Researcher: The target's only tryptophan lies in a helical site rich in glutamate and alanine. The target is a PCRF domain-containing protein from Alphaproteobacteria, possibly just one domain of it, and the binder is a nanobody, numbered sequentially.

Target: MSNFMHKLAEGLRAREQYLEDHSAHPVFENKDENAFALEYEALKDELRAFSDLVKKLADRGEAFDETFERKIESEHEQLSVRIEAWAKELEKK

Starting nanobody: QVQLQESGGGLVQAGGSLRLSCAASGRSISDYDMGWFRQAPGKEREFVATVTKIGGRTVYADFVKGRFTLSRDNAKNMVYLQMNSLKPEDTAVYYCGAVGPSGNIVFLESYEYWGQGTQVTVSS

Structure prediction before any mutation:
């Protein structure tokens, strides 16, 4: 397993935990349309989809070229920033 | 940079269907998460649905899930919202929007670009 794949898997697990750590916030008790809850579910789904893709690629044993690795890192970083922005706004509530 | 124009709104009977289109120009929508919001008179603009640029995954507000289908066609630079089983409560101006690179896809404040809106009116 490449060092790239190991670091990526660690990062995804950390983001999943970080997202889950916010799931008990009182804002989620609002029964009406709750943007924080909808975004939480969307972020969970995107993390899951990304993790599934990473697992499939690792299971196939395919080598990644540098261009593909940069693309994957970029998409992971964009998702990470989205999670952090969501959490920052949530913590103001 | 990206300009958005909605179309396909109109008057429809309850239980009917409409298909909204969002035509983009200036930039390719392949770089954007794309969404629909709606605004009824006297109410705040509210999230309806979005489709992600990565994987083409769709997210729907609970009130429309199962009745609306969102899709994107990057080659034509178009986003479509198929609206079935329409209810009078769906009456609103519907807006197409594009999310900035790291913005949240459900939050109104994350959308950098908007169309002018298309009116949907559902009569009982």

Modeller: Every structure and binding effect here is computed, not measured. Replacements are in the nanobody, and each mutant is compared with the reference, the best design so far.

Researcher: Would K53P+R57K leave binding unaffected?

Modeller: No, predicted binding drops. In CDR2, Lys53 hydrogen-bonds to target Gln78, while Arg57 pairs with target Asp45 and touches Ala49. Proline cannot donate that bond, and lysine keeps the charge with less reach. The mutant has no reliable pose, so explanations are tentative.

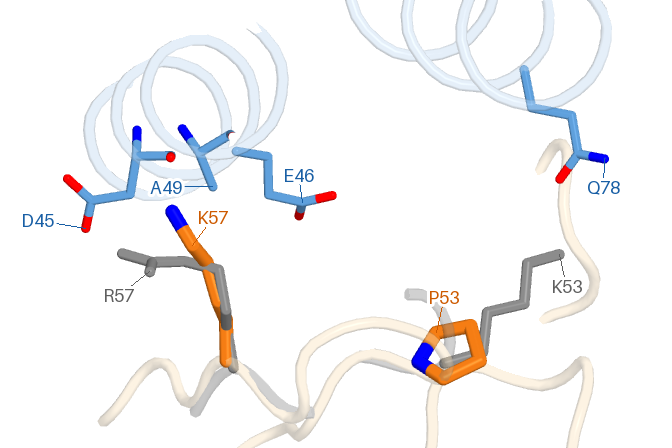
K53P+R57K overlaid on the reference pose near target Asp45 and Gln78, with old side chains gray, new ones orange and target residues blue. Only one of the repeated predictions is pictured each time, with dashes for its possible hydrogen bonds; the description keeps to bonds found in a majority of the models.

Researcher: Does R57T+N104P+Y111V make a weaker binder?

Modeller: Yes, weaker in the prediction, with an uncertain pose. Threonine cannot form Arg57's salt bridge, and proline constrains CDR3 where Asn104 meets target Glu39. Tyr111, also in CDR3, has no stable contact to lose.

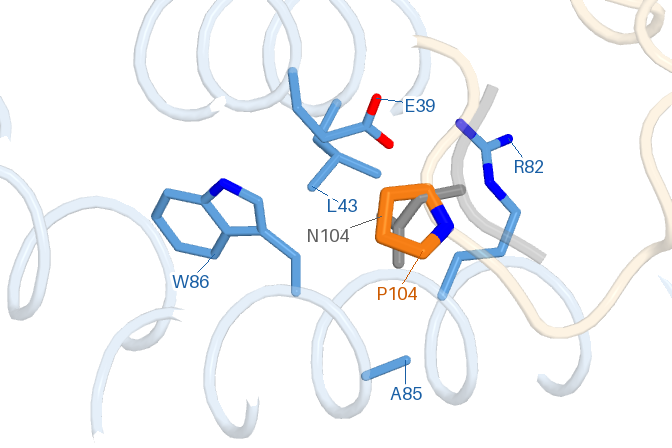
N104P near target Glu39, Arg82 and Trp86.

Researcher: Does G103S+I105F strengthen, weaken or preserve binding?

Modeller: Weakens, by this estimate. In CDR3, Gly103 and Ile105 make backbone hydrogen bonds to target Arg82 and Glu39 respectively, and Ile105 rests against Ala42. Added bulk may disturb that close approach, though no dependable pose emerges.

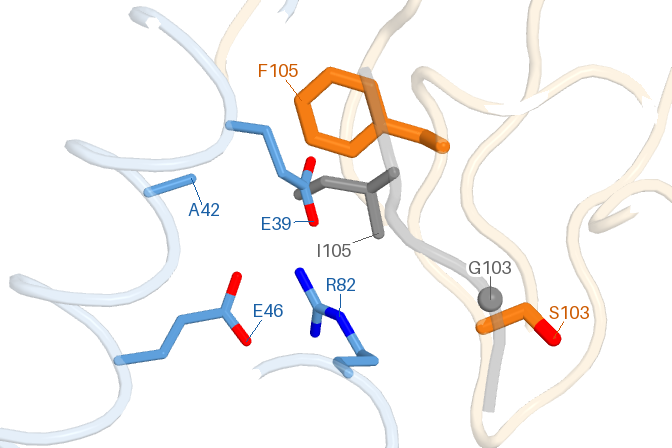
G103S+I105F near target Glu39, Ala42 and Arg82.

Researcher: Is binding unchanged by G103H+F107M?

Modeller: No, it is expected to fall, and the placement is unclear. Histidine may crowd Gly103's spot, while flexible methionine replaces the CDR3 ring covering target Ala35 and Phe36. Either could be responsible.

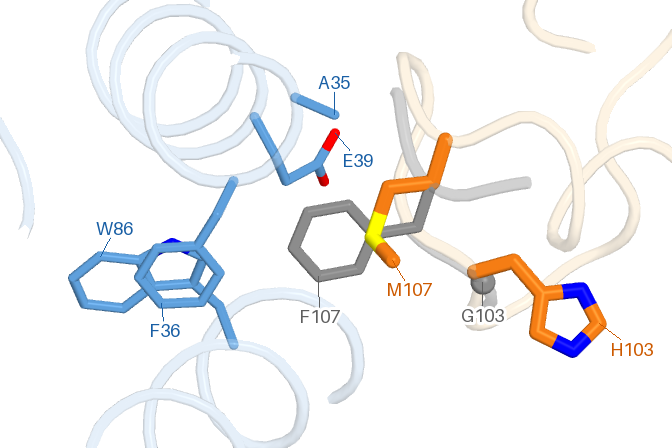
G103H+F107M near target Ala35, Phe36 and Trp86.

Researcher: Does G100R weaken the binder?

Modeller: It is predicted to be stronger, in fact, and becomes the reference. Neither residue at this CDR3 position touches the target steadily. Elsewhere, Arg57 gains contact with target Glu46 and Asn104 bonds to the backbone of target Arg82, while CDR1's Asp33 loses its salt bridge to Arg82. The effect looks indirect, perhaps through loop shape or attraction to an acidic surface.

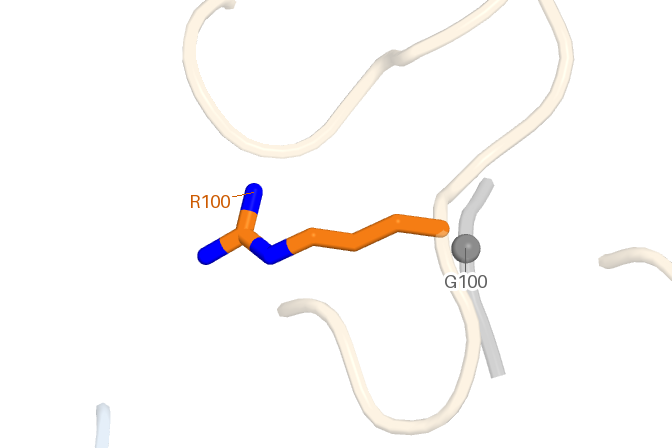
G100R, with no target residue close enough to draw.

Researcher: What is your estimate for G103D+V106I?

Modeller: Much weaker predicted binding, without a trustworthy pose. Gly103 now only grazes target Arg82, but CDR3's Val106 nestles against target Ala35, Leu38 and Glu39, its backbone bonded to Glu39. Isoleucine may overfill that space, or position 103 may need glycine's flexibility.

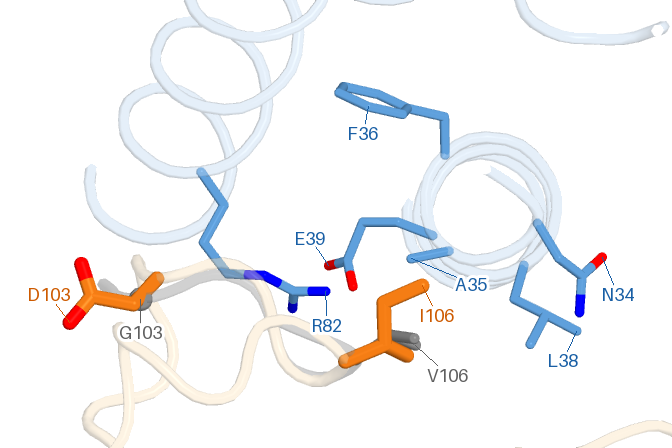
G103D+V106I overlaid on the reference pose near target Ala35, Leu38, Glu39 and Arg82.

Researcher: Would I54E+R57Y leave binding as it is?

Modeller: No, computed binding drops sharply and the pose is unresolved. CDR2's Ile54 lies against target Glu75, and Arg57 against Glu46. Adding a negative charge and removing a positive one plausibly suits neither acidic neighbour.

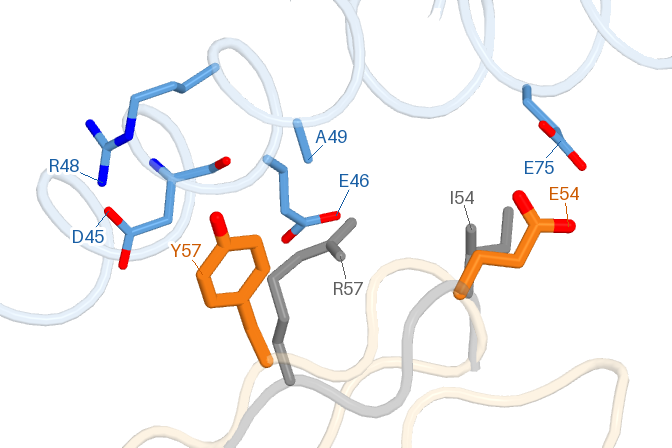
I54E+R57Y overlaid on the reference pose near target Glu46 and Glu75.

Researcher: Is T58I a weaker binder?

Modeller: Yes, far weaker as modelled, with no settled pose. Thr58 in CDR2 has no persistent target contact, so the contacts don't explain this.

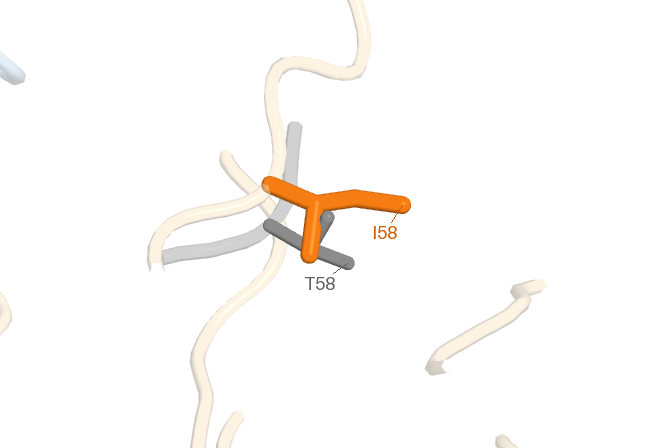
T58I, with no target residue within drawing range.

Researcher: Does S102G strengthen, weaken or preserve binding?

Modeller: Roughly preserves it, by this estimate, and the reference stays. CDR3's Ser102 leans on target Val81, whereas glycine only brushes Gln78, Val81 and Arg82. Val106 also loses its packing against target Glu39. The serine side chain seems dispensable.

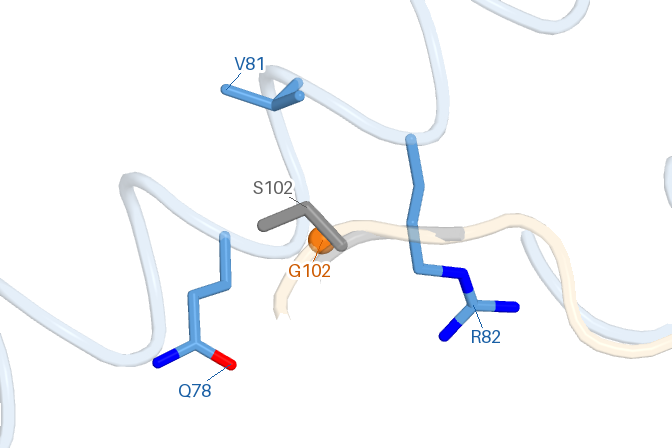
S102G near target Gln78, Val81 and Arg82.

Researcher: Would binding be unaffected by D33E+F107Y?

Modeller: Yes, essentially, in the prediction, so neither is kept. The longer Glu33 restores the salt bridge to target Arg82 but approaches the like-charged Glu46. Tyr107 holds target Ala35 and loses Phe36. Lys53 gains a salt bridge to target Glu75, and Ile54 reaches Ala49 and Phe50, while Arg57 and Asn104 shed contacts. Gains and losses apparently cancel.

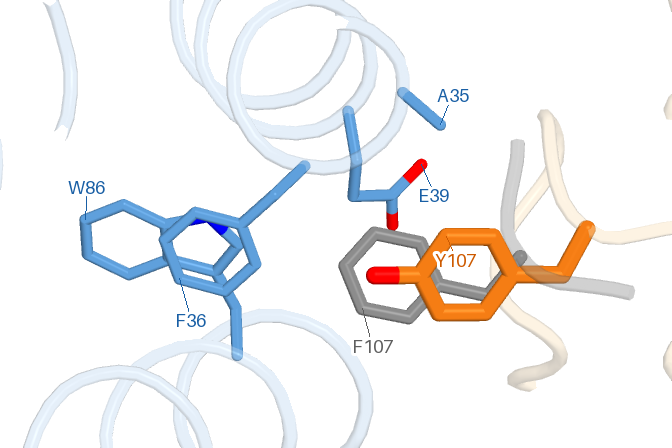
F107Y near target Ala35 and Phe36.

Researcher: Does S102H give a weaker binder?

Modeller: Yes, much weaker by prediction, with no credible pose. Since serine and glycine both work beside target Val81, an imidazole ring is probably too large.

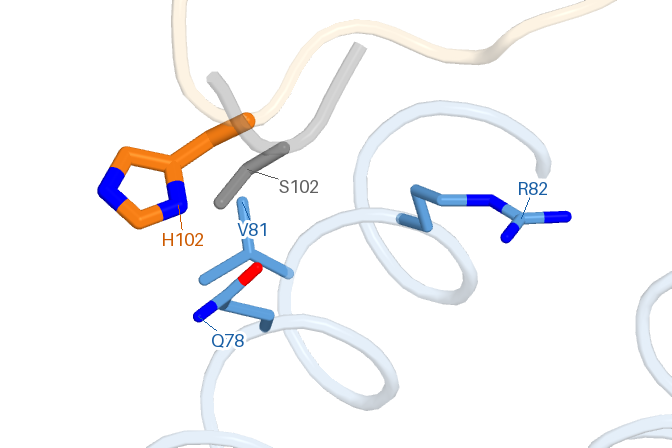
S102H near target Gln78, Val81 and Arg82.

Researcher: Which way would R57Q+N104Y move binding?

Modeller: Steeply down, by this estimate, leaving the pose in doubt. Glutamine removes the positive charge beside target Glu46. Asn104 fits against target Glu39 and Trp86 and bonds to Arg82's backbone, in a space tyrosine may overfill.

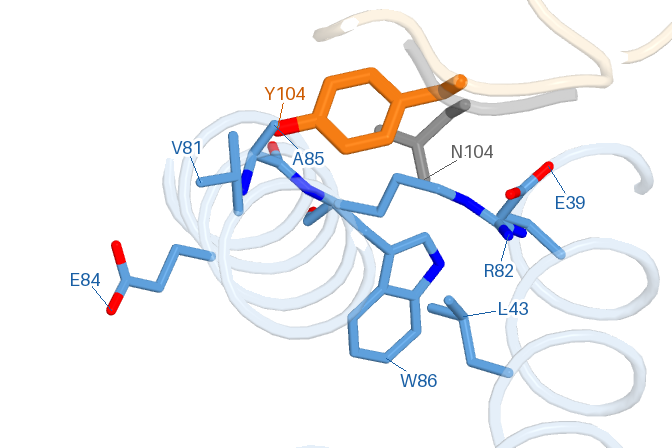
N104Y overlaid on the reference pose near target Glu39, Arg82 and Trp86.

Researcher: Would T52S+S102G+N104L leave binding unaffected?

Modeller: No, predicted binding rises, and all three enter the reference. Leu104 gives up asparagine's hydrogen bond but lies against target Glu39, Arg82, Ala85 and Trp86, whose nonpolar portions should suit it. CDR2's Ser52 skims target Glu46 as threonine did, and Gly102 again makes only light contact. Lys53 pairs with target Glu75, Pro101 meets Gln78, and Ile105 meets Arg82. S102G alone was neutral, and leucine is a plausible contributor, but no mutant isolates it.

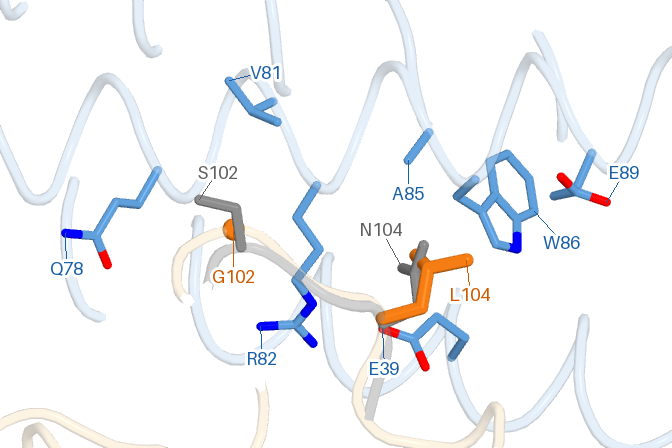
S102G+N104L near target Val81, Arg82, Ala85 and Trp86.

Researcher: Does L104Y+I105V weaken the binder?

Modeller: Yes, greatly, as computed, and no firm pose results. Tyrosine again may be too big beside target Trp86, while valine shortens the side chain resting on target Arg82.

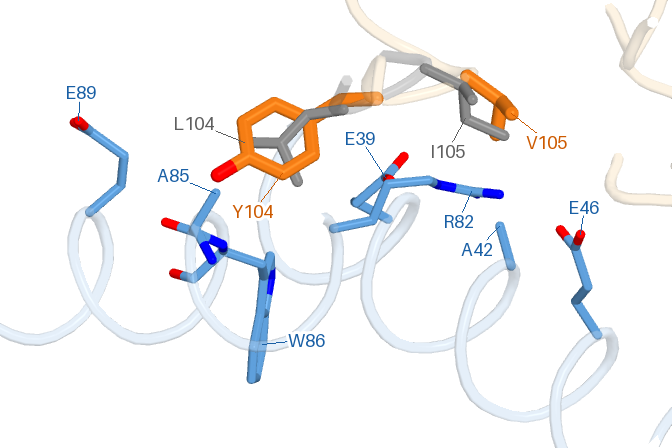
L104Y+I105V near target Glu39, Arg82 and Trp86.

Researcher: What is your best estimate for P101S?

Modeller: A large predicted weakening, with the pose undetermined. Pro101 sits against target Gln78 and restricts the CDR3 backbone. Serine may lose both that fit and the rigidity.

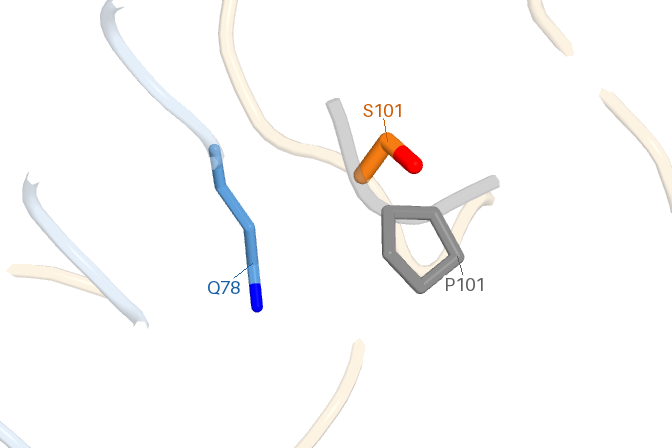
P101S overlaid on the reference pose near target Gln78.

Researcher: Is binding indifferent to D33W+I105R?

Modeller: No, it is expected to drop heavily, with no convincing pose. Asp33 hardly reaches target Arg82, while Ile105 presses against it. Tryptophan adds considerable bulk, and Arg105 could bring two positive charges together.

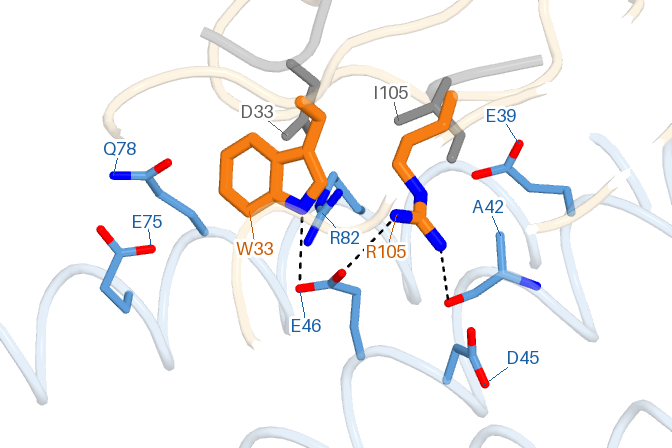
D33W+I105R near target Glu39, Glu46 and Arg82.

Researcher: Does E109S+S110G make a weaker binder?

Modeller: Not weaker but stronger, in the prediction, and both are kept. Neither CDR3 position contacts the target steadily, before or after. Shedding a negative charge may help against this acidic site, or the loop may settle differently, but the contacts cannot say.

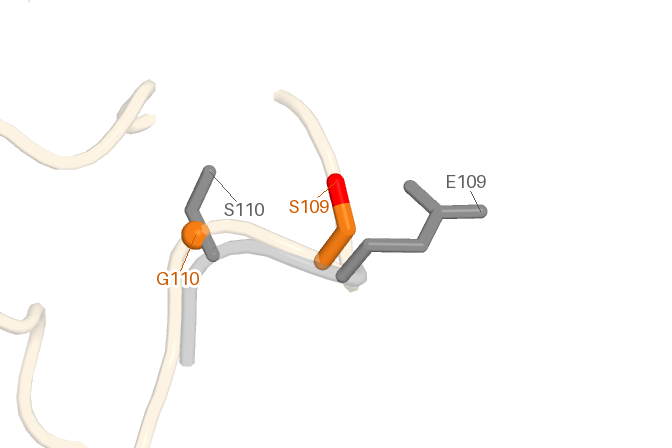
E109S+S110G, with no target residue near enough to show.

Researcher: Which design is best overall?

Modeller: That one, carrying T52S+G100R+S102G+N104L+E109S+S110G. It has a confidently modelled interface and is predicted to bind far better than the start.

Final nanobody: QVQLQESGGGLVQAGGSLRLSCAASGRSISDYDMGWFRQAPGKEREFVATVSKIGGRTVYADFVKGRFTLSRDNAKNMVYLQMNSLKPEDTAVYYCGAVRPGGLIVFLSGYEYWGQGTQVTVSS

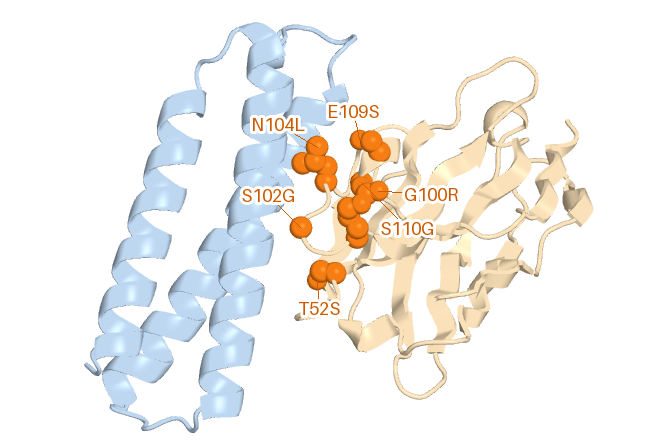
The final complex, with the target pale blue, the nanobody pale orange and side chains that differ from the start as orange spheres.

Researcher: What does this target want from a binder?

Modeller: The predictions favor a hydrophobic CDR3 stretch against its helices: Leu104 on target Ala85 and Trp86, Ile105 on Arg82, Val106 on Ala35 and Leu38, and Phe107 on Ala35 and Phe36. The backbones of binder residues 105 and 106 hydrogen-bond to target Glu39. Just before that stretch, they favor rigid Pro101 against target Gln78, a small residue at 102 and glycine at 103.

Around this core, Lys53 supplies a positive charge for target Glu75 and a hydrogen bond to Gln78, and Ile54 lies against Glu75. From the framework, Phe47 covers target Leu38 and Asp62 bonds to target Asn34. Away from direct contact, the predictions favor Arg100, Thr58 and the Ser109 and Gly110 pair.

They argue against bulk at 102 and, less firmly because those replacements came in combinations, against tyrosine or proline at 104 and replacing Gly103, Ile105 or Arg57. Acidic side chains near the target's glutamates also deserve caution, and binder Asp33 still sits close to target Glu46.